# Fitting a minibinder to a Streptomyces immunity protein

An exposed β-strand edge poses a double chemical problem: its backbone offers hydrogen bonds in a fixed geometry, while the side chains around it mix greasy surface with charge. The target here, immunity protein 50 of a Streptomyces polymorphic toxin system, presented such an edge, flanked by loops. All structures and outcomes below came from computation, not from experiment.

Target sequence: MGDADWRLAFDGSEELRNTFASPPDLSGRALSCLHVDDRDGSAVVAMGFDFSIPPEEAPREWAEQQFNAFEISLEFTRVRDLRIDGWARELDCHVTLSRNPQGSVDVRVSGVGENISFTAEQARVSRFRAYRASSAEY

Starting binder, 86 residues: SEVANQPITLILHKPPRSSAVSEADKAETYRLNNILAKAFFAAVAARRAGSPELDRLYAIHEEKNAALVAHVERLMREHPPEYRFN

The predicted pose of the binder on its target:
């Protein structure tokens, strides 16, 4: 199989694909928040990811505004089989996104003390935004 | 009841990314996250089952959410978060 570009499985990924030649790596320490709304037989899950980017690797417009970081939010709807068996450590984790035979998106986050999984019928990029982080945080 | 008509919301946090945050504070953040997640699923299961325990389990969820929020707010005051700009 060829390399998978996770952006292709998400609606609203056009700006992200136009900005970066390669998909940002969702694994490691990027995942920073998890938000779940459970209502009436289905759930909406949002996963927030934060990334540092050196100014020399950033789009010119970002570097000119002193942006050195960016946020990606992924929103999943009609979620089922949500399991959270730990969100524990500031350790590297592995994030897997794949389509199953039924056409849904299977999501798994795994690491020491961190096990999150679910299946979603729809997936979109709900936020892609650059910002300035203090130098003490990188 | 009112809980049956409202979404039940879970928000989990990682501790601030700072070497100044103690290992004990990081561990407490994760402990509270895991307690809150368990309370969330208990309340969701009770709602789906039509359980008479729903109000009690939702109150526990709210209590654990308040505990996590208070802890995170204290950490943010002690270790101010990264600023974000439009």
């Amino acid at each position: 199989m060829g390399d998978a570009d996770w952006r292709l499985a998400f609606d609203g990924s056009e700006e992200l694909r136009n900005t970066f030649a390669s998909p940002p790596d969702l694994s490691g320490r990027a995942l920073s928040c998890l938000h779940v709304d459970d209502r009436d037989g289905s759930a909406v899950v949002a996963m927030g990811f934060d990334f540092s980017i050196p100014p020399e690797e950033a789009p010119r417009e970002w570097a000119e505004q002193q942006f050195n970081a960016f946020e990606i939010s992924l929103e999943f709807t009609r979620v089922r089989d949500l399991r959270i068996d730990g969100w524990a450590r500031e350790l590297d984790c592995h994030v897997t996104l794949s389509r199953n035979p039924q056409g849904s998106v299977d999501v798994r986050v795994s690491g020491v003390g961190e096990n999150i999984s679910f299946t979603a019928e729809q997936a979109r990029v709900s936020r892609f935004r650059a910002y300035r982080a203090s130098s003490a945080e990188y | 009841s009112e809980v049956a008509n409202q979404p039940i919301t879970l928000i989990l946090h990682k501790p601030p990314r700072s070497s100044a945050v103690s290992e004990a504070d990081k561990a407490e953040t994760y402990r509270l996250n895991n307690i809150l997640a368990k309370a969330f699923f208990a309340a969701v299961a009770a709602r789906r089952a039509g359980s008479p325990e729903l109000d009690r389990l939702y109150a526990i969820h709210e209590e654990k959410n308040a505990a996590l929020v208070a802890h995170v707010e204290r950490l943010m005051r002690e270790h101010p978060p990264e600023y974000r700009f439009n």

In the starting model, the binder's strand paired with target L34, V36 and D38. Its first helix lay across target I84 and W87, and its tail reached toward target D50 and E71. Each round applied its edits to the running best. Below, target residues are labelled as such, and all others belong to the binder.

## Round 1: I11L + L12W + R17L + R84K

I11 rested on target H35, and L12 on target L34, I84 and W87. R17 hydrogen-bonded to the backbone of target R29, while R84 formed salt bridges with target D50 and E71. With these edits included, the binder was predicted to underperform the running best.

The binder shifted, K84 lacked both bridges, and K14 lost its bridge to target E114. The bulky W12 may have forced the move, though it was not tested alone.

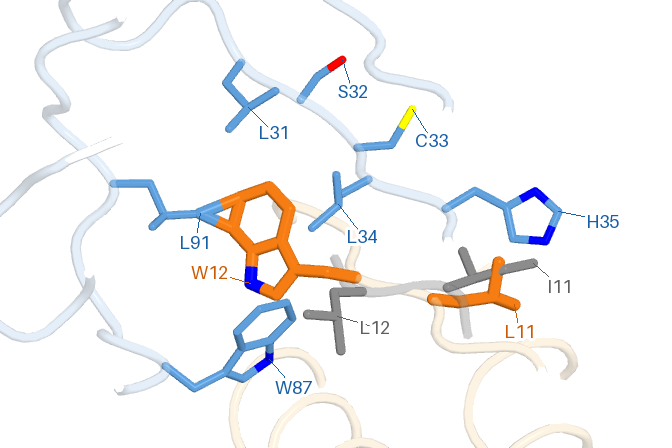
L12W and I11L are shown near target L34, H35 and W87, with old side chains gray, new ones orange and target residues blue. Throughout, dashed lines are the polar contacts of just the one model drawn; some don't hold up in repeat predictions, and the text doesn't count them.

## Round 2: L10H + R47N

L10 paired with and leaned on target V36, while R47 held target D38 by a salt bridge and a hydrogen bond to its backbone. Under these edits, the predicted interface became far weaker.

The binder could not be placed reliably. Plausibly, histidine was too polar for its neighbor and asparagine too short and neutral to replace arginine.

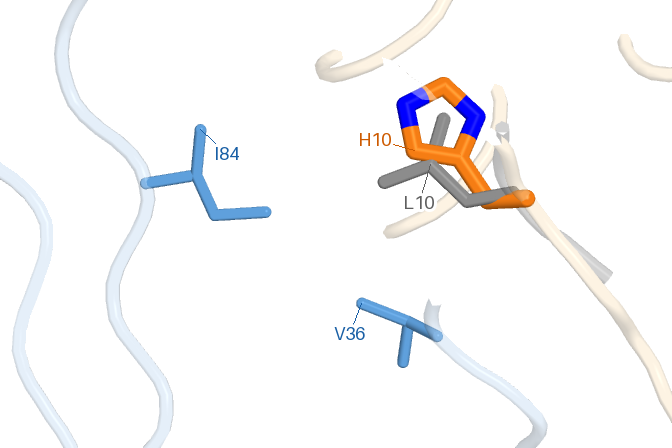
L10H is shown with target V36 and I84.

## Round 3: T9I + I11V + F40L + F85R

T9 and I11 flanked target H35, with T9 also hydrogen-bonding to target D37. F40 covered target V36 and D38, and F85 touched target F67 and R132. The computed verdict was greatly reduced binding.

No trustworthy arrangement emerged, leaving the cause open, although isoleucine lacks threonine's hydrogen-bonding hydroxyl.

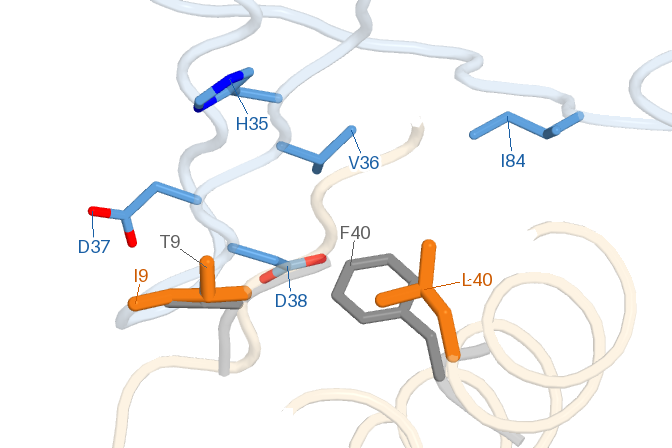
T9I and F40L appear beside target H35, V36, D37 and D38.

## Round 4: R47E + R48H

R47 bridged to target D38, whereas R48 had no lasting partner. In this variant, the modelled interaction was sharply weakened.

H48 gained a hydrogen bond to target D38, but E47 placed a negative charge beside that same aspartate. Turning attraction into repulsion probably outweighed the gain.

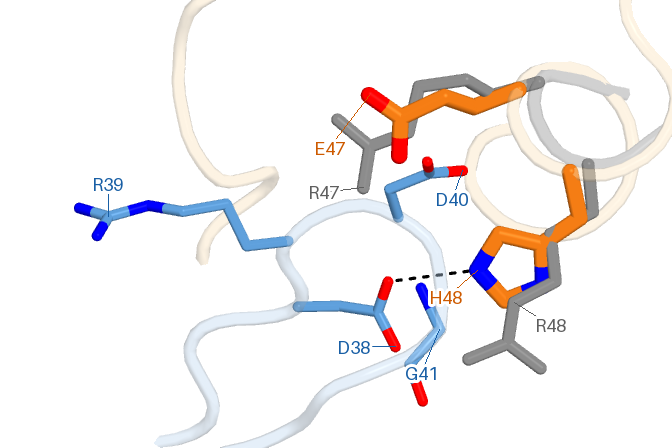
R47E and R48H are drawn with target D38 through G41.

## Round 5: R17P + A37I

R17 bonded to the backbone of target R29, and A37 scarcely reached target I84. Predicted affinity increased, and this variant became the running best.

P17 gave up the hydrogen bond, but I37 settled against target I84, and H13 and N33 gained contacts with target W87. The larger hydrophobic side chain at 37 likely filled space that alanine had left empty.

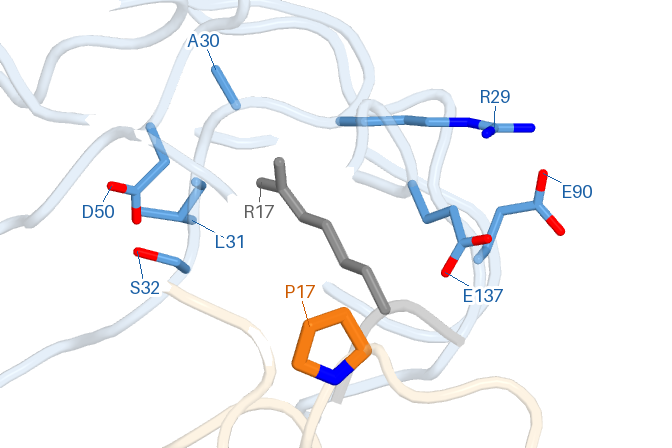
R17P is shown with target R29, L31 and E137.

## Round 6: K14M + F41Y

K14 contacted target S32, W87 and A88 and formed a salt bridge with target E114. F41 lay on target L82 and I84. What these edits did, basically, was reduce predicted binding.

M14 still packed but lost the bridge and hydrogen bonds, while Y41 traded packing for hydrogen bonds to the target backbone. Either exchange could have been costly.

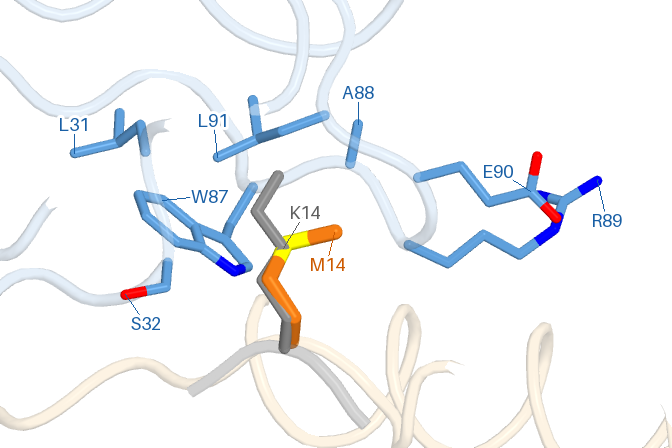
K14M appears among target S32, W87, A88 and L91.

## Round 7: I8R + F85W

I8 paired with the backbone of target D38, and F85 now rested on target Y131. With both edits present, the binder was expected to fall far behind the running best.

R8 kept the pairing but sat near positively charged target R39, and P7, F40 and R47 each lost a contact nearby. W85 moved onto target R129. Repulsion may have loosened this end of the strand.

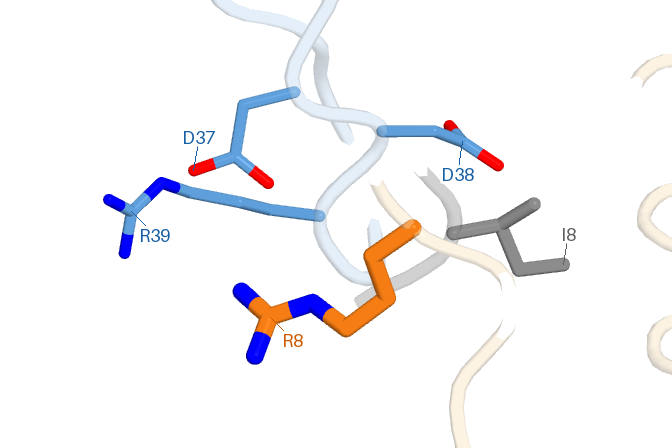
I8R is drawn beside target D37, D38 and R39.

## Round 8: L10V + H13M

L10 touched target V36, and H13 made a backbone hydrogen bond to target W87. Under these edits, the predicted interface became neither stronger nor weaker, so the running best stayed.

These contacts survived, presumably because valine remained hydrophobic and the bond at 13 needed no particular side chain.

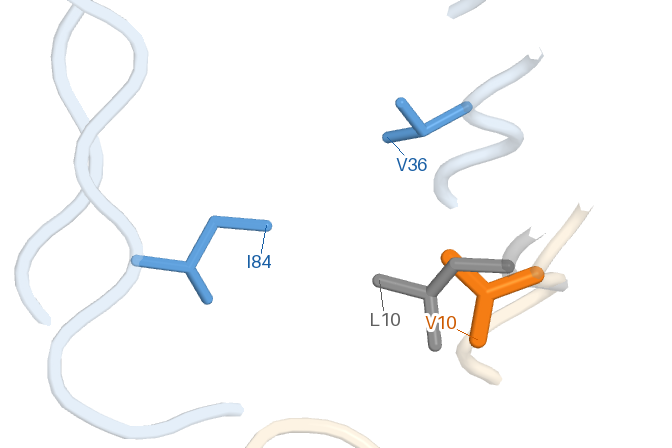
L10V is shown with target V36 and I84.

## Round 9: Y30P + E82A

Y30 spread over target W87, A88 and R89, and the E82 backbone bonded to target S134. The computed verdict was essentially unchanged binding, and the edits were not kept.

Both new residues merely grazed the target. The contacts did not explain why these losses, or a proline in a helix, cost so little.

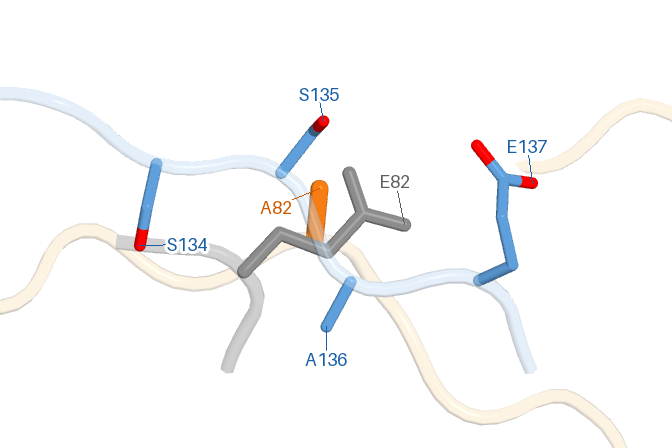
E82A appears alongside target S134 through E137.

## Round 10: P7I + F85K

P7 touched target R39, and F85 lay on target Y131. In this variant, the predicted interaction was strengthened, and both edits were carried forward.

I7 reached target D37 as well as R39. K85 still touched target Y131 and added salt bridges to target D50 and E71, despite nearby target R129. Matching that acidic pair was the likelier benefit, though neither edit was isolated.

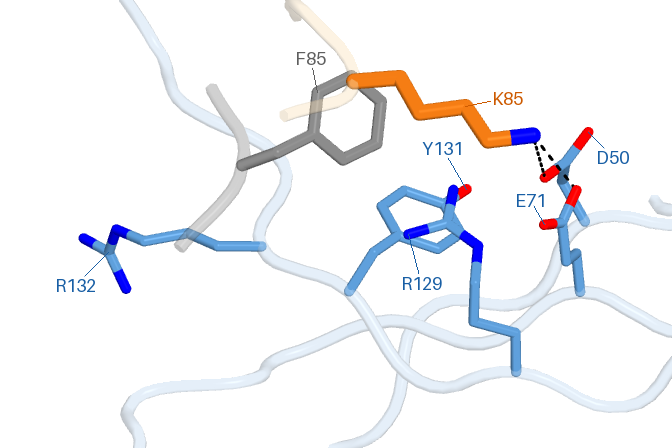
F85K is shown with target D50, E71, R129 and Y131, the old binder overlaid on the new pose.

## Round 11: Q6M + P17R + N33Y + P81K

Q6 and P17 only brushed target D38 and L91, respectively. N33 touched target W87, and P81 had no regular contact. Computed affinity rose, making this the running best.

M6 stayed peripheral, R17 lay against target R29 despite their like charges, and Y33 met target W87. The K81 backbone bonded to target S134, and E23 gained a bridge to target R89. Several small gains may have added up.

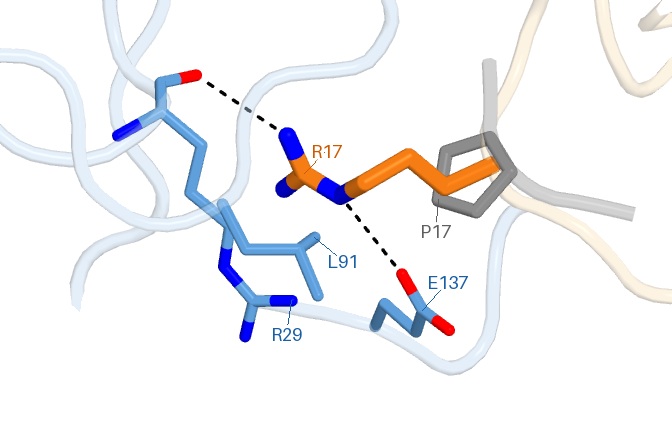
P17R is drawn with target R29, L91 and E137.

## Round 12: L12A + R17W

L12 nestled against target L34 and W87, and R17 against target R29. The net effect of the edits was to lower predicted binding.

A12 kept its backbone pairing but no longer packed against target L34, and W17 found no stable partner. Alanine was probably too small for this hydrophobic spot.

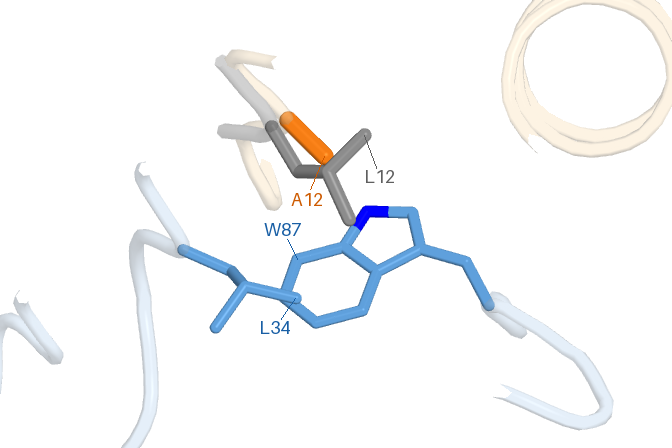
L12A appears beside target L34 and W87.

## Round 13: L12M + I37L

L12 contacted target L34 and W87, while I37 covered target I84. Carrying these edits, the binder was predicted to track the running best closely, and did not replace it.

Both replacements retained those contacts, suggesting that a medium-sized hydrophobic side chain mattered more than its exact shape.

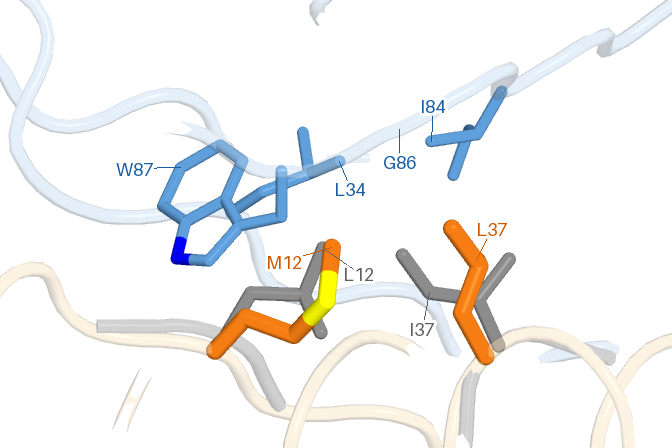
L12M and I37L are shown with target L34, I84, G86 and W87.

## Round 14: N34S + F41W

N34 hydrogen-bonded to the backbone of target W87, and F41 sat on target L82 and I84. Under these edits, the modelled interface became weaker.

S34 lost contact, apparently being too short. W41 added contacts with target R83 and the backbone of target I84, so either these failed to compensate or its bulk carried a cost.

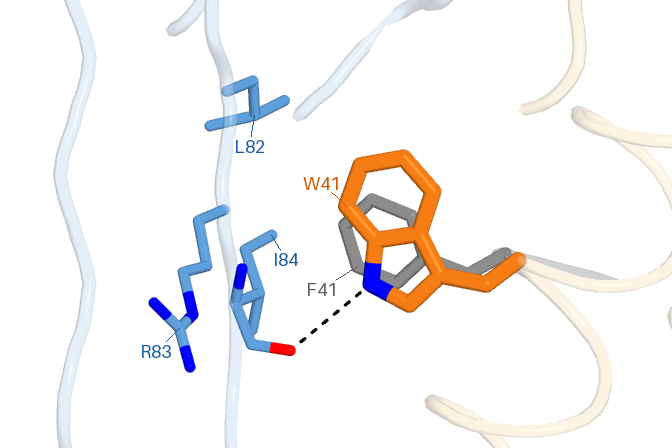
F41W is drawn against target L82, R83 and I84.

## Round 15: I7P + S19P + Y33Q + D55E

I7 touched target D37 and R39, and Y33 touched target W87. S19 and D55 had no persistent contacts. The verdict was about the same predicted binding, leaving the running best in place.

P7 still met target R39, Q33 both touched and hydrogen-bonded to target W87, and the other two stayed unengaged. Tolerance of proline at 7 hinted that K85 had mattered more in round 10.

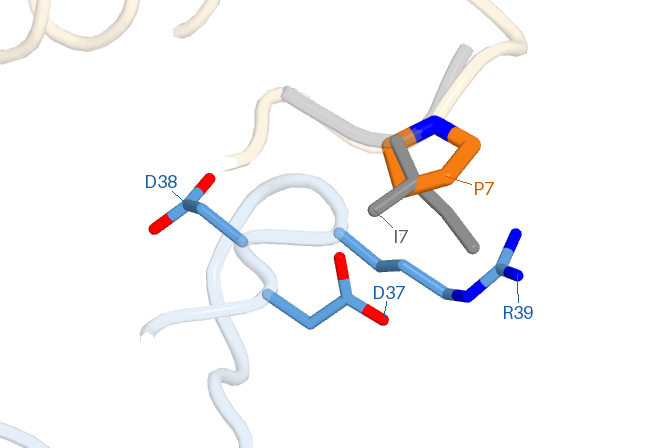
I7P appears with target D37, D38 and R39.

## Round 16: I11T + F40I

I11 leaned on target H35, and F40 on target V36 and D38. In this variant, the computed interaction was weakened.

T11 swapped packing for a hydrogen bond to target H35, while I40 lost touch with the target. Position 40 seemed to need phenylalanine's reach, consistent with the leucine variant in round 3.

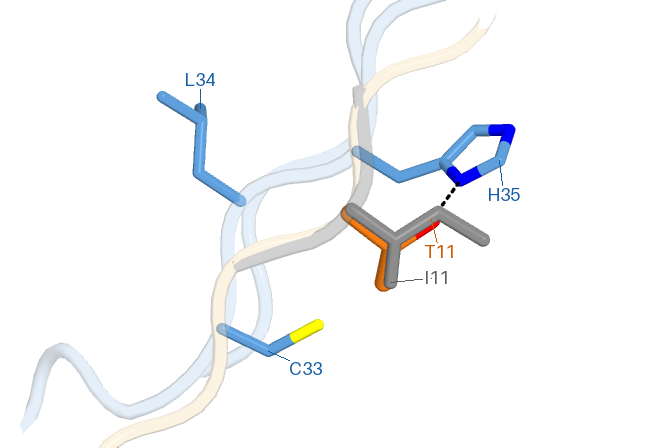
I11T is shown beside target C33, L34 and H35.

## Round 17: I11F + Y33Q

I11 and Y33 rested on target H35 and W87, respectively. Predicted affinity was maintained, and the running best was retained.

F11 covered target C33 as well as H35, and Q33 still lay against target W87. An aromatic ring appeared optional at both positions.

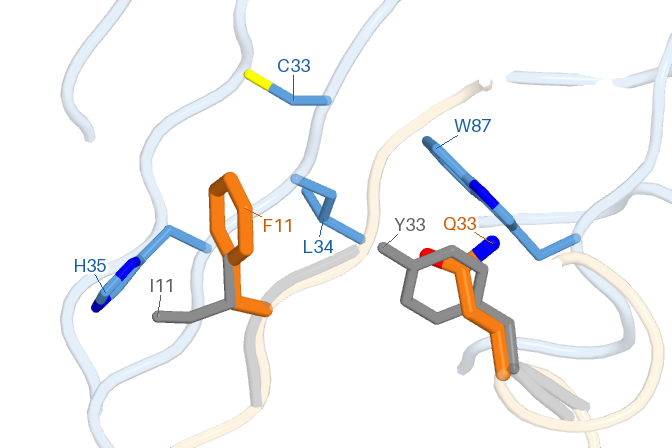
I11F and Y33Q are drawn with target C33, H35 and W87.

## Round 18: H13E + R77A

H13 touched target C33 and bonded through its backbone to target W87. R77, on the second helix, had no steady partner. These edits basically left predicted binding as it was and were not adopted.

E13 lost the packing but kept the backbone bond, and A77 remained unengaged. As in round 8, the side chain at 13 seemed to matter little.

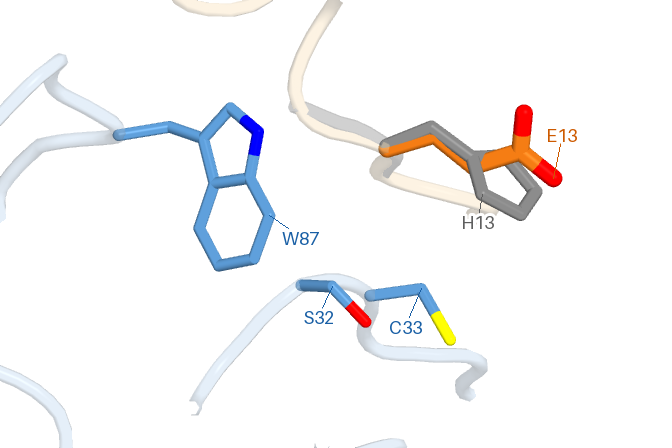
H13E appears near target S32, C33 and W87.

## Round 19: I8Y + L10E

I8 and L10 paired with the backbones of target D38 and V36. With these edits included, the binder was predicted to trail the running best by a wide margin.

The binder shifted and both pairings vanished. A carboxylate in the hydrophobic surroundings of position 10 was a likely cause, fitting the histidine and valine results, though Y8 may have contributed.

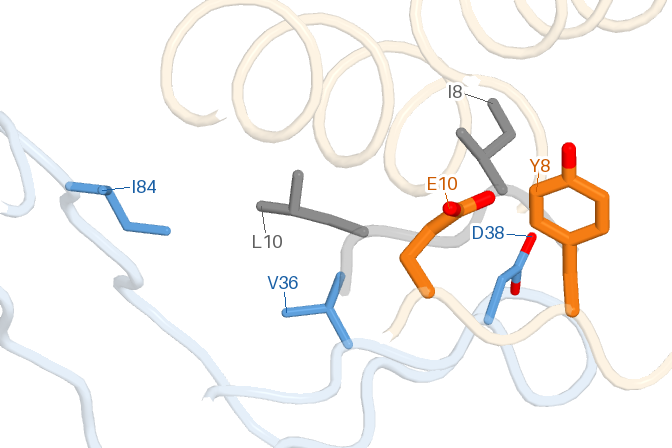
L10E and I8Y are shown with target V36, D38 and I84.

## The resulting design

The best design overall came from round 11, with predicted binding far better than the start. It carried Q6M + P7I + N33Y + A37I + P81K + F85K, position 17 having returned to arginine, and its interface was modelled with confidence.

Final sequence: SEVANMIITLILHKPPRSSAVSEADKAETYRLYNILIKAFFAAVAARRAGSPELDRLYAIHEEKNAALVAHVERLMREHPKEYRKN

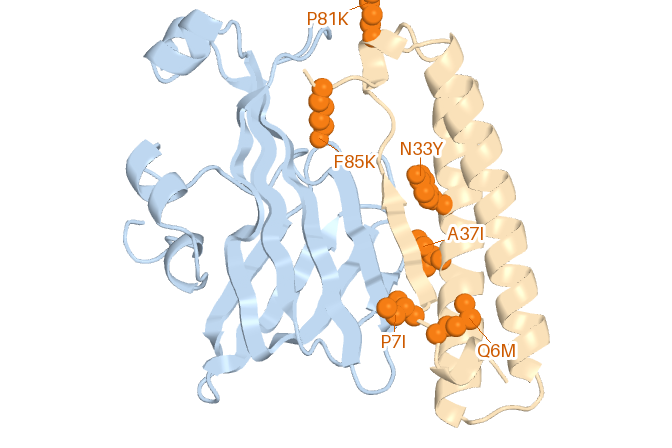
The whole final complex is shown with the target pale blue, the binder pale orange and side chains that differ from the start as orange spheres.

## What this target wants from a binder

Because edits came in groups, these preferences are inferences. The predictions favored a strand paired through positions 8, 10 and 12 with target D38, V36 and L34. Moderate hydrophobic side chains suited it: isoleucine at 8, leucine or valine at 10, and leucine or methionine at 12.

On the helix, they favored isoleucine or leucine at 37 against target I84, phenylalanines at 40 and 41, and asparagine at 34 to reach the backbone of target W87. Around this core, they favored positive charges facing acids: K14 with target E114, R47 with target D38, and K85 with target D50 and E71. Positions 7, 13 and 33 were more permissive.

The predictions disfavored variants with polar or charged residues at 8 or 10, very small or very bulky ones at 12, a shorter side chain at 34 or 40, or no positive charge at 14 or 47.